The target is ORF133, or possibly one domain of that protein. The site of interest is a cysteine-rich loop together with nearby strands and helices, and the binder is a 120-residue nanobody.

Target sequence: MKKHEVKDKRRLVKKNGTKVTVINKNDKRITSPSRICCICGEQLSKINYSNGTVLAKEDHIHIQYGSLVYLDMCKNVSNCYKNLKERGELDE

Starting nanobody: EVQLVESGGGLVQAGGSLRLSCAASGFTSRIYTTTWYRQAPGKEREWVAAIYSNGSIYYADSVKGRFTISRDNSKNTVYLQMNSLKPEDTAVYYCNVNARTDDGLYVQYWGQGTQVTVSS

Co-folded model of the target and the binder:
């Protein structure tokens, strides 16, 4: 995937969402351990092993994408580039 | 077409056991995370157990030692074995899957849910 395609997909996902919520790193209000970036597959939530609580691993955007569909996405496109490069999925 | 079908719910006496299944069909690419959630009447949906693609498994404190999540990749199915059931476990149980679409996006899919009722 090329960098401009990453930017275009991120823009399309944000535009097609019905509600967008910004989540900052370490936010403990999230209760879902299953959040991953819809673009790059990065884990955006984690479980604290010592007490079993869930927190935001990275800054991200939580997007309602229909009545029963939700997507998550890295807040910064640079994090998507980093993760795609590590997987050999970024062309440039 | 992607679908998740939960099954195995029902009515059971306290102290009993049930095994829930989350069967995934229509996935053309890798599933990254499967999570069981539950929602009791008048309460918020809460996570119960999660299995990640790297094999990591996590449980909510309320179910540790009683529930076991497992995966059968040959059947594309994730199980939740629920032992020593309590009335407090009564809820609709939902399966949530993160998987990649043909378009290369990672999307969360929800099942319709299966009712578990534990009588005293």
């Amino acid at each position: 995937m090329k960098k401009h395609e990453v930017k275009d997909k991120r823009r399309l996902v944000k535009k097609n969402g019905t509600k967008v919520t910004v989540i900052n790193k370490n936010d403990k209000r999230i209760t879902s351990p299953s959040r991953i970036c819809c673009i790059c597959g990065e884990q955006l939530s984690k479980i604290n092993y010592s007490n079993g609580t869930v927190l935001a691993k990275e800054d991200h955007i939580h997007i309602q994408y229909g009545s029963l569909v939700y997507l998550d996405m890295c807040k910064n496109v640079s994090n998507c580039y980093k993760n795609l490069k590590e997987r050999g999925e970024l062309d440039e | 077409e992607v679908q998740l079908v939960e099954s195995g719910g029902g009515l059971v006496q306290a102290g009993g056991s049930l095994r829930l299944s989350c069967a995934a069909s229509g996935f053309t690419s890798r599933i990254y995370t499967t999570t069981w959630y539950r929602q009791a009447p008048g309460k918020e949906r809460e996570w119960v157990a999660a299995i990640y693609s790297n094999g990591s498994i996590y449980y909510a404190d309320s179910v540790k030692g009683r529930f076991t999540i497992s995966r059968d990749n040959s059947k594309n199915t994730v199980y939740l074995q629920m032992n020593s059931l309590k009335p407090e476990d009564t809820a609709v149980y939902y399966c949530n899957v993160n998987a990649r679409t043909d378009d290369g996006l990672y999307v969360q899919y929800w099942g319709q849910g299966t009712q578990v009722t534990v009588s005293s």

Residues are numbered sequentially along each chain, without an antibody numbering scheme. All structures and binding outcomes here are predictions from modelled interfaces, and none is measured.

In the starting design, our first lead, the nanobody's CDR3 lies along the target loop from Ser34 to Gly41. Its framework and CDR2 meet target residues that include Ser32, Pro33, Ile47 and Tyr49. Every mutation is made in the nanobody and compared with the current lead.

What happens with p.Gln108His, in CDR3? Predicted binding is essentially unchanged. Glutamine hydrogen-bonds to target Asp72, whereas histidine rests against target Ser34 and bonds to its backbone. Binder Asn96 and Asn98 lose their own bonds to that serine, so gains and losses may cancel.

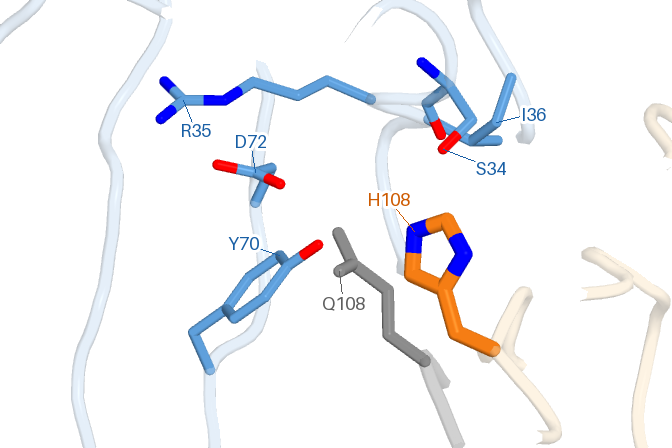
The p.Gln108His mutation near target Ser34 and Asp72, with the old side chain gray, the new one orange and target residues blue. Only one of the repeated predictions is pictured each time, with dashes for its possible hydrogen bonds; some don't hold up in repeat predictions, and the text doesn't count them.

How does p.Asn98Tyr, also in CDR3, fare? It is expected to hurt. Asparagine hydrogen-bonds to the backbone of target Ser34 and lies against Ile36. With tyrosine, no reliable binding arrangement emerges, so crowding by the larger ring is only a guess.

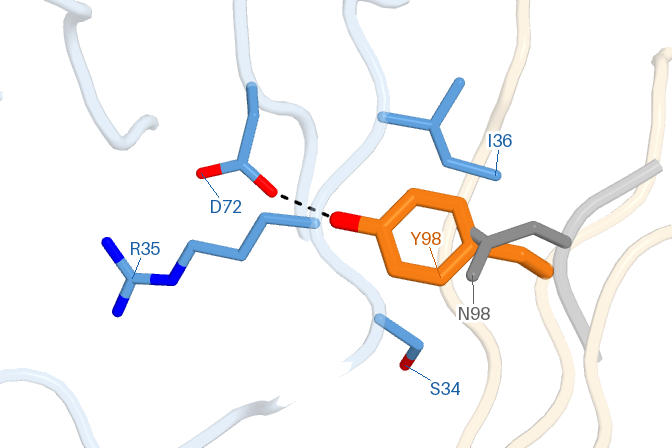
The p.Asn98Tyr mutation with target Ser34, Arg35, Ile36 and Asp72.

What if p.Tyr106Gln replaces a CDR3 ring with an amide? Predicted affinity decreases. Tyrosine covers target Ile36 through Gly41, pairs its backbone with Cys38 and hydrogen-bonds to Arg87. The glutamine design cannot be placed with confidence, but a slim polar chain plausibly covers this broad patch poorly.

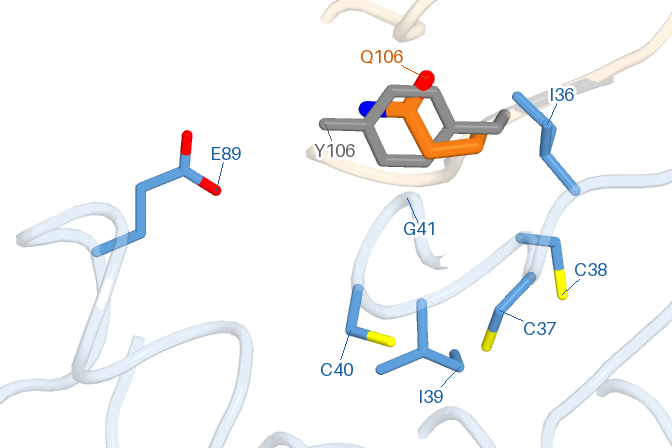
The p.Tyr106Gln mutation with target Ile36 through Gly41.

What does a positive charge in CDR2, p.Tyr58Arg, do? Predicted binding is reduced. Tyrosine sits against target Ile47 and Tyr49, a largely nonpolar surface that seems suited to a ring. The model of the arginine design is too uncertain to show what replaces this contact.

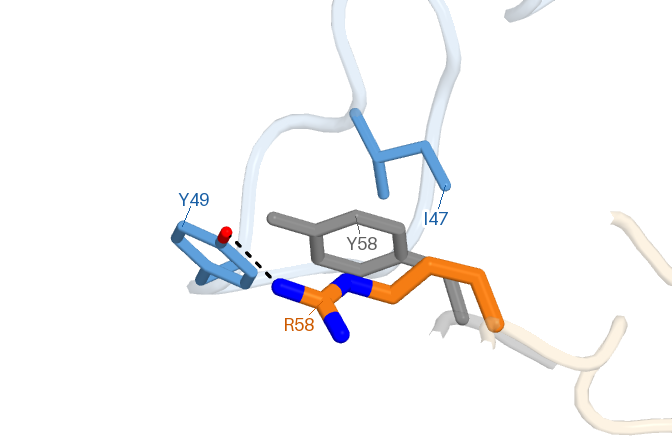
The p.Tyr58Arg mutation with target Ile47 and Tyr49.

Does removing a CDR1 hydroxyl with p.Tyr32Phe matter? Predicted affinity stays about level. Tyrosine only grazes target Ile36, and phenylalanine only grazes target Arg87. Elsewhere, binder Tyr106 gains a bond to target Glu89, while contacts with target Ser34 and Leu71 are lost.

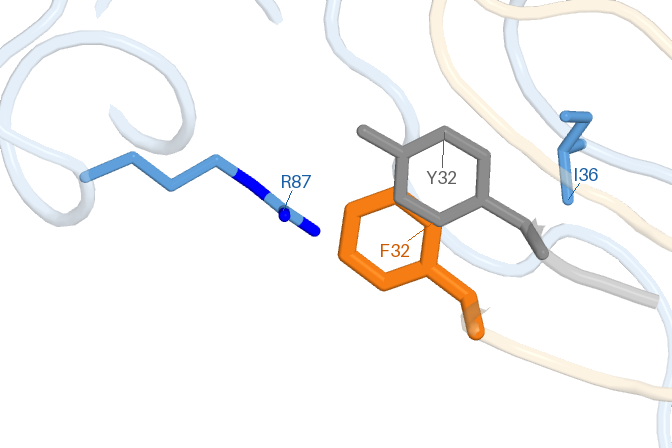
The p.Tyr32Phe mutation with target Ile36 and Arg87.

And p.Arg100Trp, which trades a CDR3 charge for a large ring? It is expected to make little difference. The salt bridge to target Glu89 disappears, and tryptophan finds no lasting partner. New contacts, including binder Leu105 against target Lys9 and Cys38, may offset the losses.

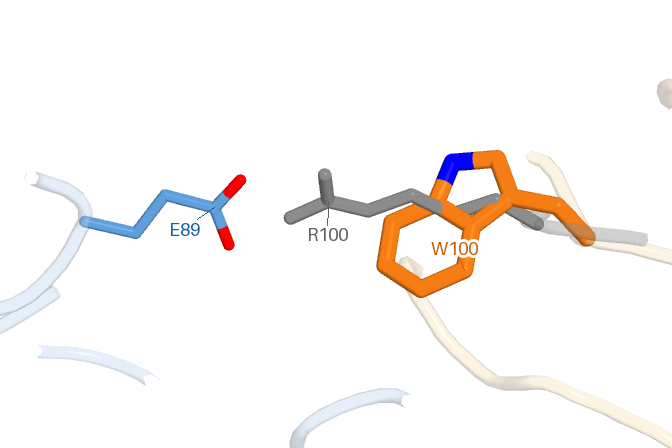
The p.Arg100Trp mutation with target Glu89.

What follows from p.Leu105Lys in CDR3? It is expected to reduce affinity. Leucine lightly touches target Val13, Cys38 and Ile39, a hydrophobic patch where a charge would probably be costly. That remains an inference, since the lysine design has no dependable modelled position.

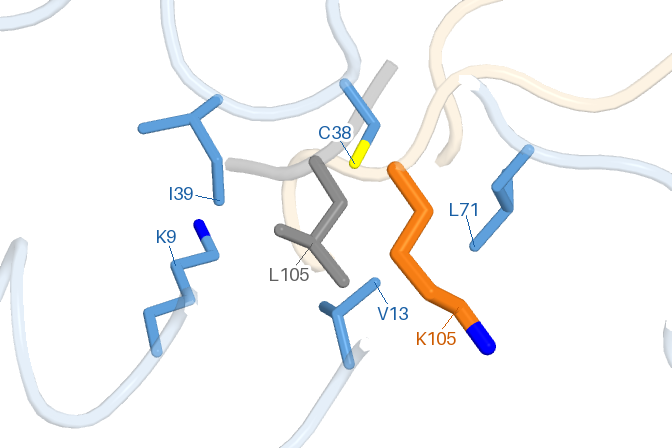
The p.Leu105Lys mutation with target Lys9, Val13, Cys38 and Ile39.

Does lengthening a CDR3 acid with p.Asp102Glu change anything? Predicted binding holds steady. Neither side chain keeps in contact with the target, so the extra carbon apparently has nothing to act on. The starting design is still the current lead.

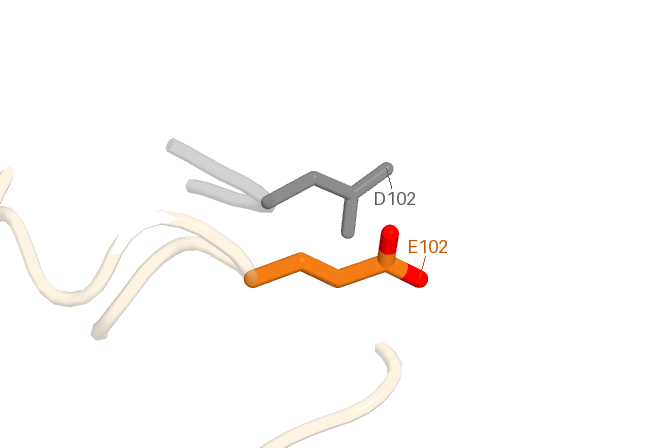
The p.Asp102Glu mutation, with no target residue near enough to draw.

What about an acid at position 108, p.Gln108Glu? Predicted affinity increases greatly, and this design becomes the current lead. The hydrogen bond to target Asp72 gives way to packing and backbone pairing with target Tyr70. Binder Tyr37 gains target Thr31 and binder Tyr109 gains target Val69, though two bonds to target Ser34 go. These new contacts may contribute, but they do not fully explain so large a gain, since glutamate sits near Asp72 and like charges normally repel.

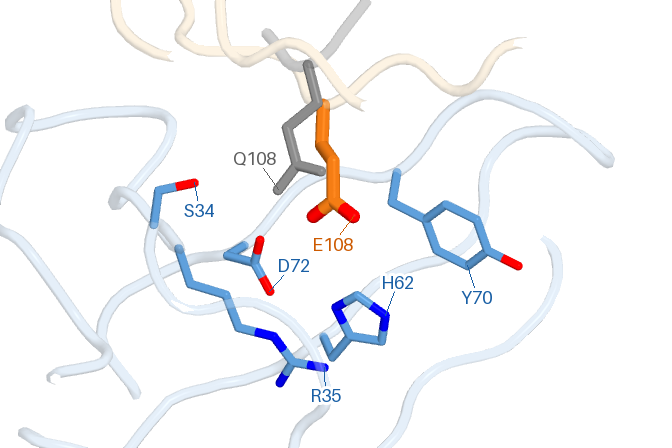
The p.Gln108Glu mutation with target Ser34, Tyr70 and Asp72.

With Glu108 in place, how does p.Thr35Val in CDR1 compare? Predicted binding is improved, and the mutation is kept. Valine has threonine's shape, with a methyl replacing the hydroxyl. It gives up a hydrogen bond to target Ser34 but stays against Pro33, whose ring may prefer a nonpolar neighbor. Binder Asn96 regains its bond to that serine, while binder Trp47 loses some packing.

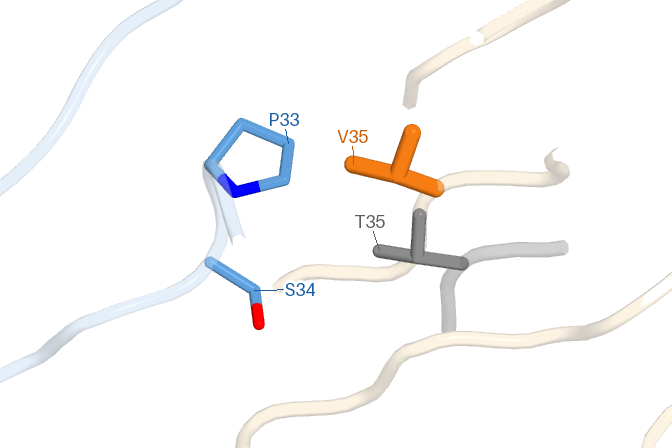
The p.Thr35Val mutation with target Pro33 and Ser34.

What does one more carbon in CDR3, p.Val97Ile, do? No real change in affinity is predicted. Valine just brushes target Ser34 and isoleucine makes no consistent contact, suggesting that this side chain contributes little to the interface.

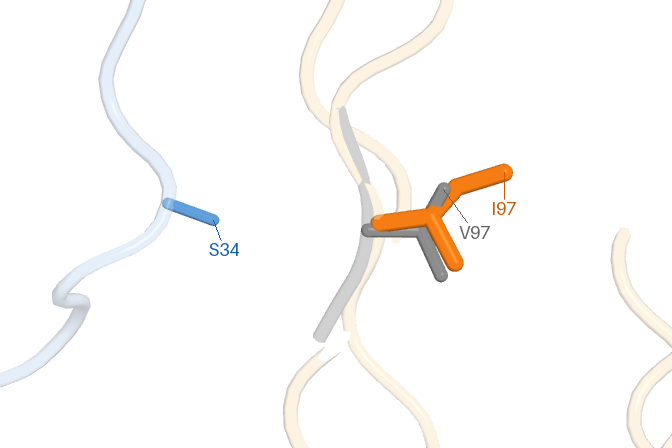
The p.Val97Ile mutation with target Ser34.

And next door, what of the polar-to-nonpolar swap p.Asn96Leu? This mutation is expected to hurt. Asparagine hydrogen-bonds to target Ser34, while leucine merely skims Ser32 and Ser34. With binder Thr35 already replaced, the serine may be left short of polar partners.

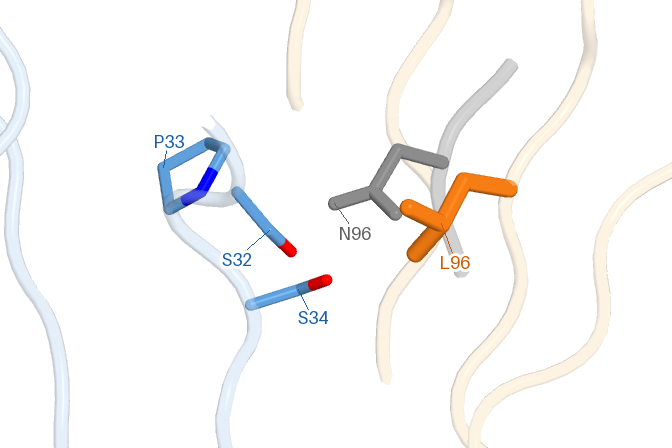
The p.Asn96Leu mutation with target Ser32, Pro33 and Ser34.

How does p.Gly104Trp, adding a large side chain to CDR3, turn out? Predicted affinity falls. Glycine scarcely reaches target Cys38, and tryptophan does settle against target Val13. However, binder Asn98, Leu105 and Gln112 lose their packing on target Ser34, Lys9 and Leu68, respectively. The added bulk may disturb how the loop sits.

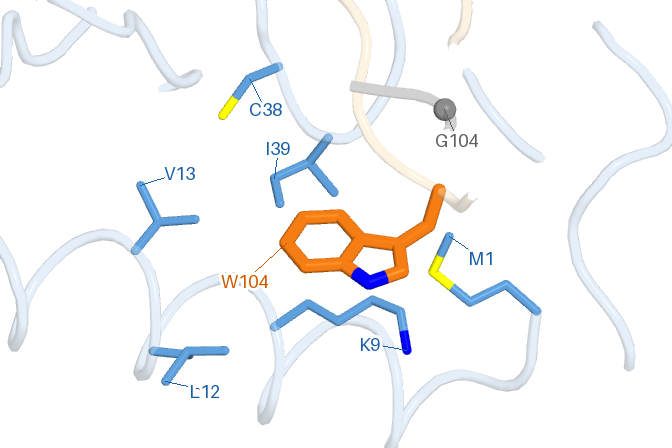
The p.Gly104Trp mutation with target Lys9, Leu12, Val13 and Cys38.

What happens when p.Tyr106Met puts a flexible hydrophobic chain at position 106? Predicted binding is sharply reduced. Methionine keeps target Ile36 and Cys38, including the backbone bond, but loses Cys37, Gly41 and the hydrogen bond to Arg87. Taken with the glutamine design, this suggests a need for tyrosine's broad ring, its hydroxyl or both.

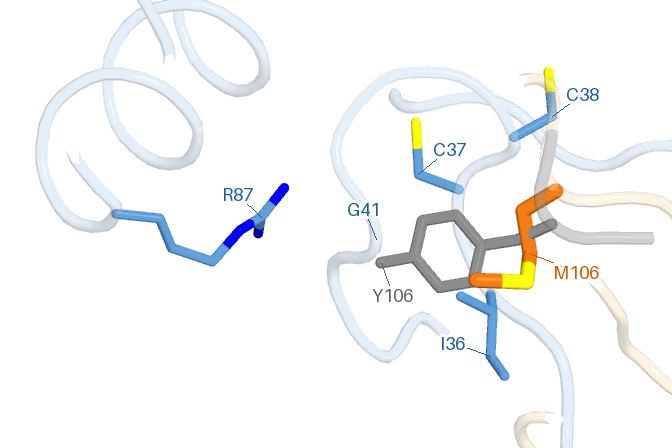
The p.Tyr106Met mutation with target Ile36, Cys37, Cys38, Gly41 and Arg87.

What about enlarging its neighbor with p.Leu105Trp? It is expected to enhance affinity, and joins Val35 and Glu108 in the current lead. Here leucine contacts target Lys9 and Cys38, and tryptophan adds Leu12, Val13 and Ile39, probably burying more hydrophobic surface. The nanobody also shifts, with binder Tyr37 exchanging its bond to target Thr31 for bonds to Ser32 and Ser34.

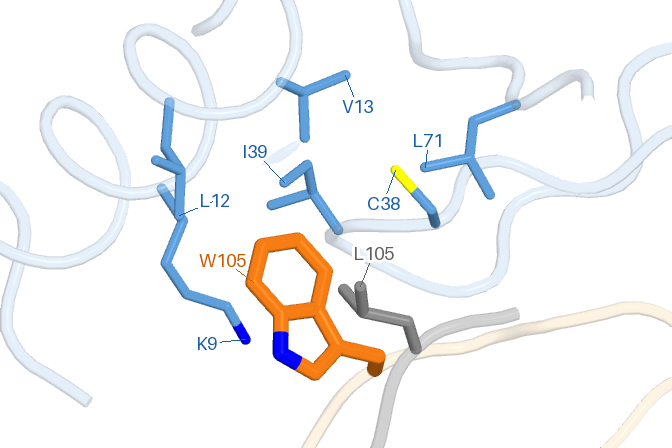
The p.Leu105Trp mutation with target Lys9, Leu12, Val13, Cys38 and Ile39.

Back in CDR2, what is the effect of p.Tyr58Phe? Predicted binding is about the same, so tyrosine stays. Both rings lie against target Ile47 and Tyr49, which suggests that the hydroxyl adds little.

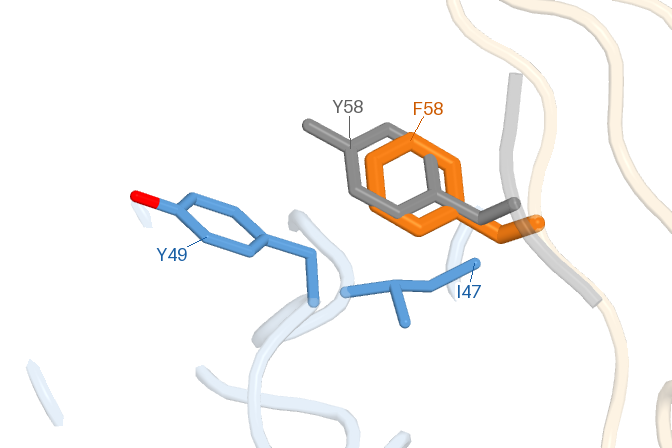
The p.Tyr58Phe mutation with target Ile47 and Tyr49.

How does p.Tyr58Arg behave in this newer lead? Again predicted affinity decreases. This time arginine can be placed, and it touches the same target Ile47 and Tyr49, so the contacts alone do not explain the drop. A flexible, charged chain may simply fit that surface less well than either ring.

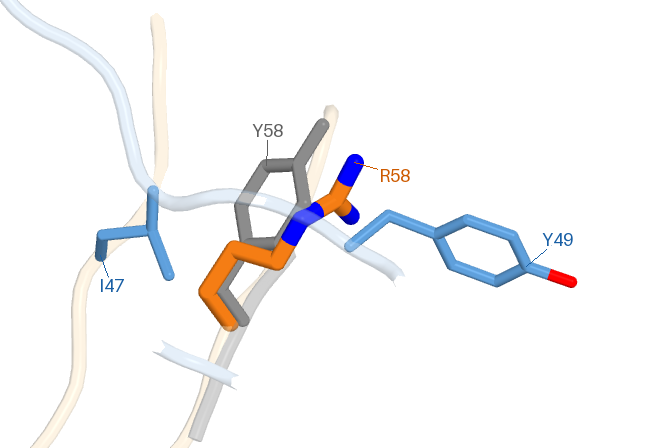
The p.Tyr58Arg mutation in the newer lead, with target Ile47 and Tyr49.

What does a different ring at position 104, p.Gly104Tyr, bring? It is expected to reduce affinity. Tyrosine keeps the backbone bond that glycine now makes to target Lys9 and adds packing on Glu89, so no lost contact accounts for the result. Since tryptophan also fares worse, the loop may need glycine's small size or backbone freedom.

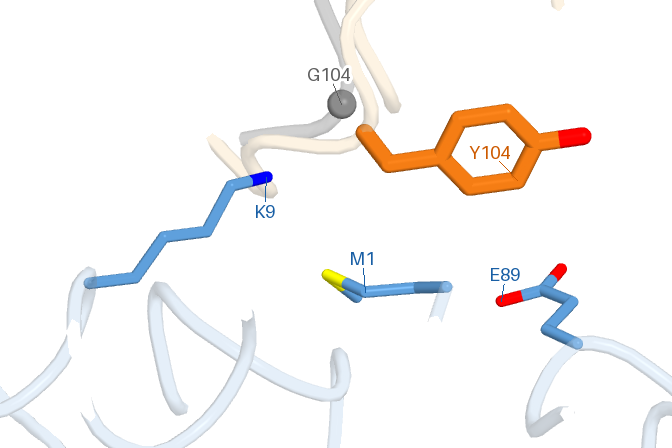
The p.Gly104Tyr mutation with target Met1, Lys9 and Glu89.

And if p.Trp105Tyr substitutes a smaller aromatic? Predicted binding is reduced. Tyrosine still meets target Lys9, Val13, Cys38 and Ile39, but no longer Leu12. Binder Tyr37 also returns from target Ser32 and Ser34 to Thr31. Tryptophan's double ring appears to fill this patch more completely.

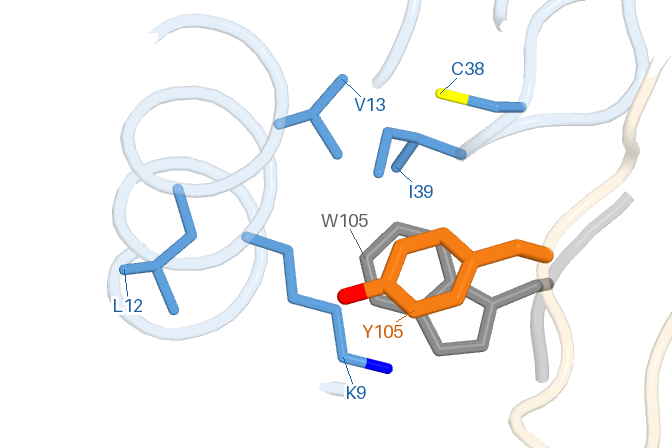
The p.Trp105Tyr mutation with target Lys9, Leu12, Val13, Cys38 and Ile39.

The best design overall is p.Thr35Val + p.Leu105Trp + p.Gln108Glu. Its predicted binding is far better than that of the starting nanobody, and its interface is modelled with confidence.

Final nanobody: EVQLVESGGGLVQAGGSLRLSCAASGFTSRIYTTVWYRQAPGKEREWVAAIYSNGSIYYADSVKGRFTISRDNSKNTVYLQMNSLKPEDTAVYYCNVNARTDDGWYVEYWGQGTQVTVSS

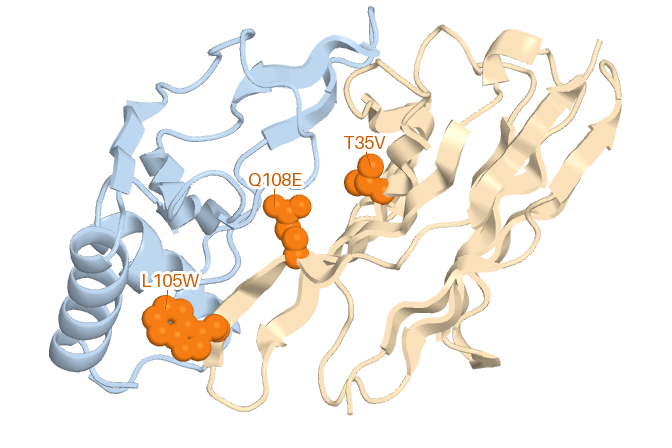
The whole final complex, with the target pale blue, the binder pale orange and the side chains that differ from the start as orange spheres.

What, then, does this target want from a binder? The predictions favor two adjacent aromatics in CDR3: Trp105 against target Lys9, Leu12, Val13, Cys38 and Ile39, and Tyr106 spread over the target loop between Ile36 and Gly41. They also favor a ring at binder position 58, tyrosine or phenylalanine, against target Ile47 and Tyr49.

Around target Pro33 and Ser34, the predictions favor nonpolar valine at binder position 35 and polar asparagines at 96 and 98. Glutamate is preferred at 108, where in the final model it hydrogen-bonds to target Ser34, though it remains near target Asp72. Binder Tyr37, Trp47 and Tyr52 also support the interface but are untested, while positions 32, 97, 100 and 102 tolerate the substitutions tried.

The changes to avoid, according to these predictions, are bulky rings at binder positions 98 and 104, leucine at 96, a positive charge at 58 or 105, a smaller ring at 105, and glutamine or methionine in place of Tyr106.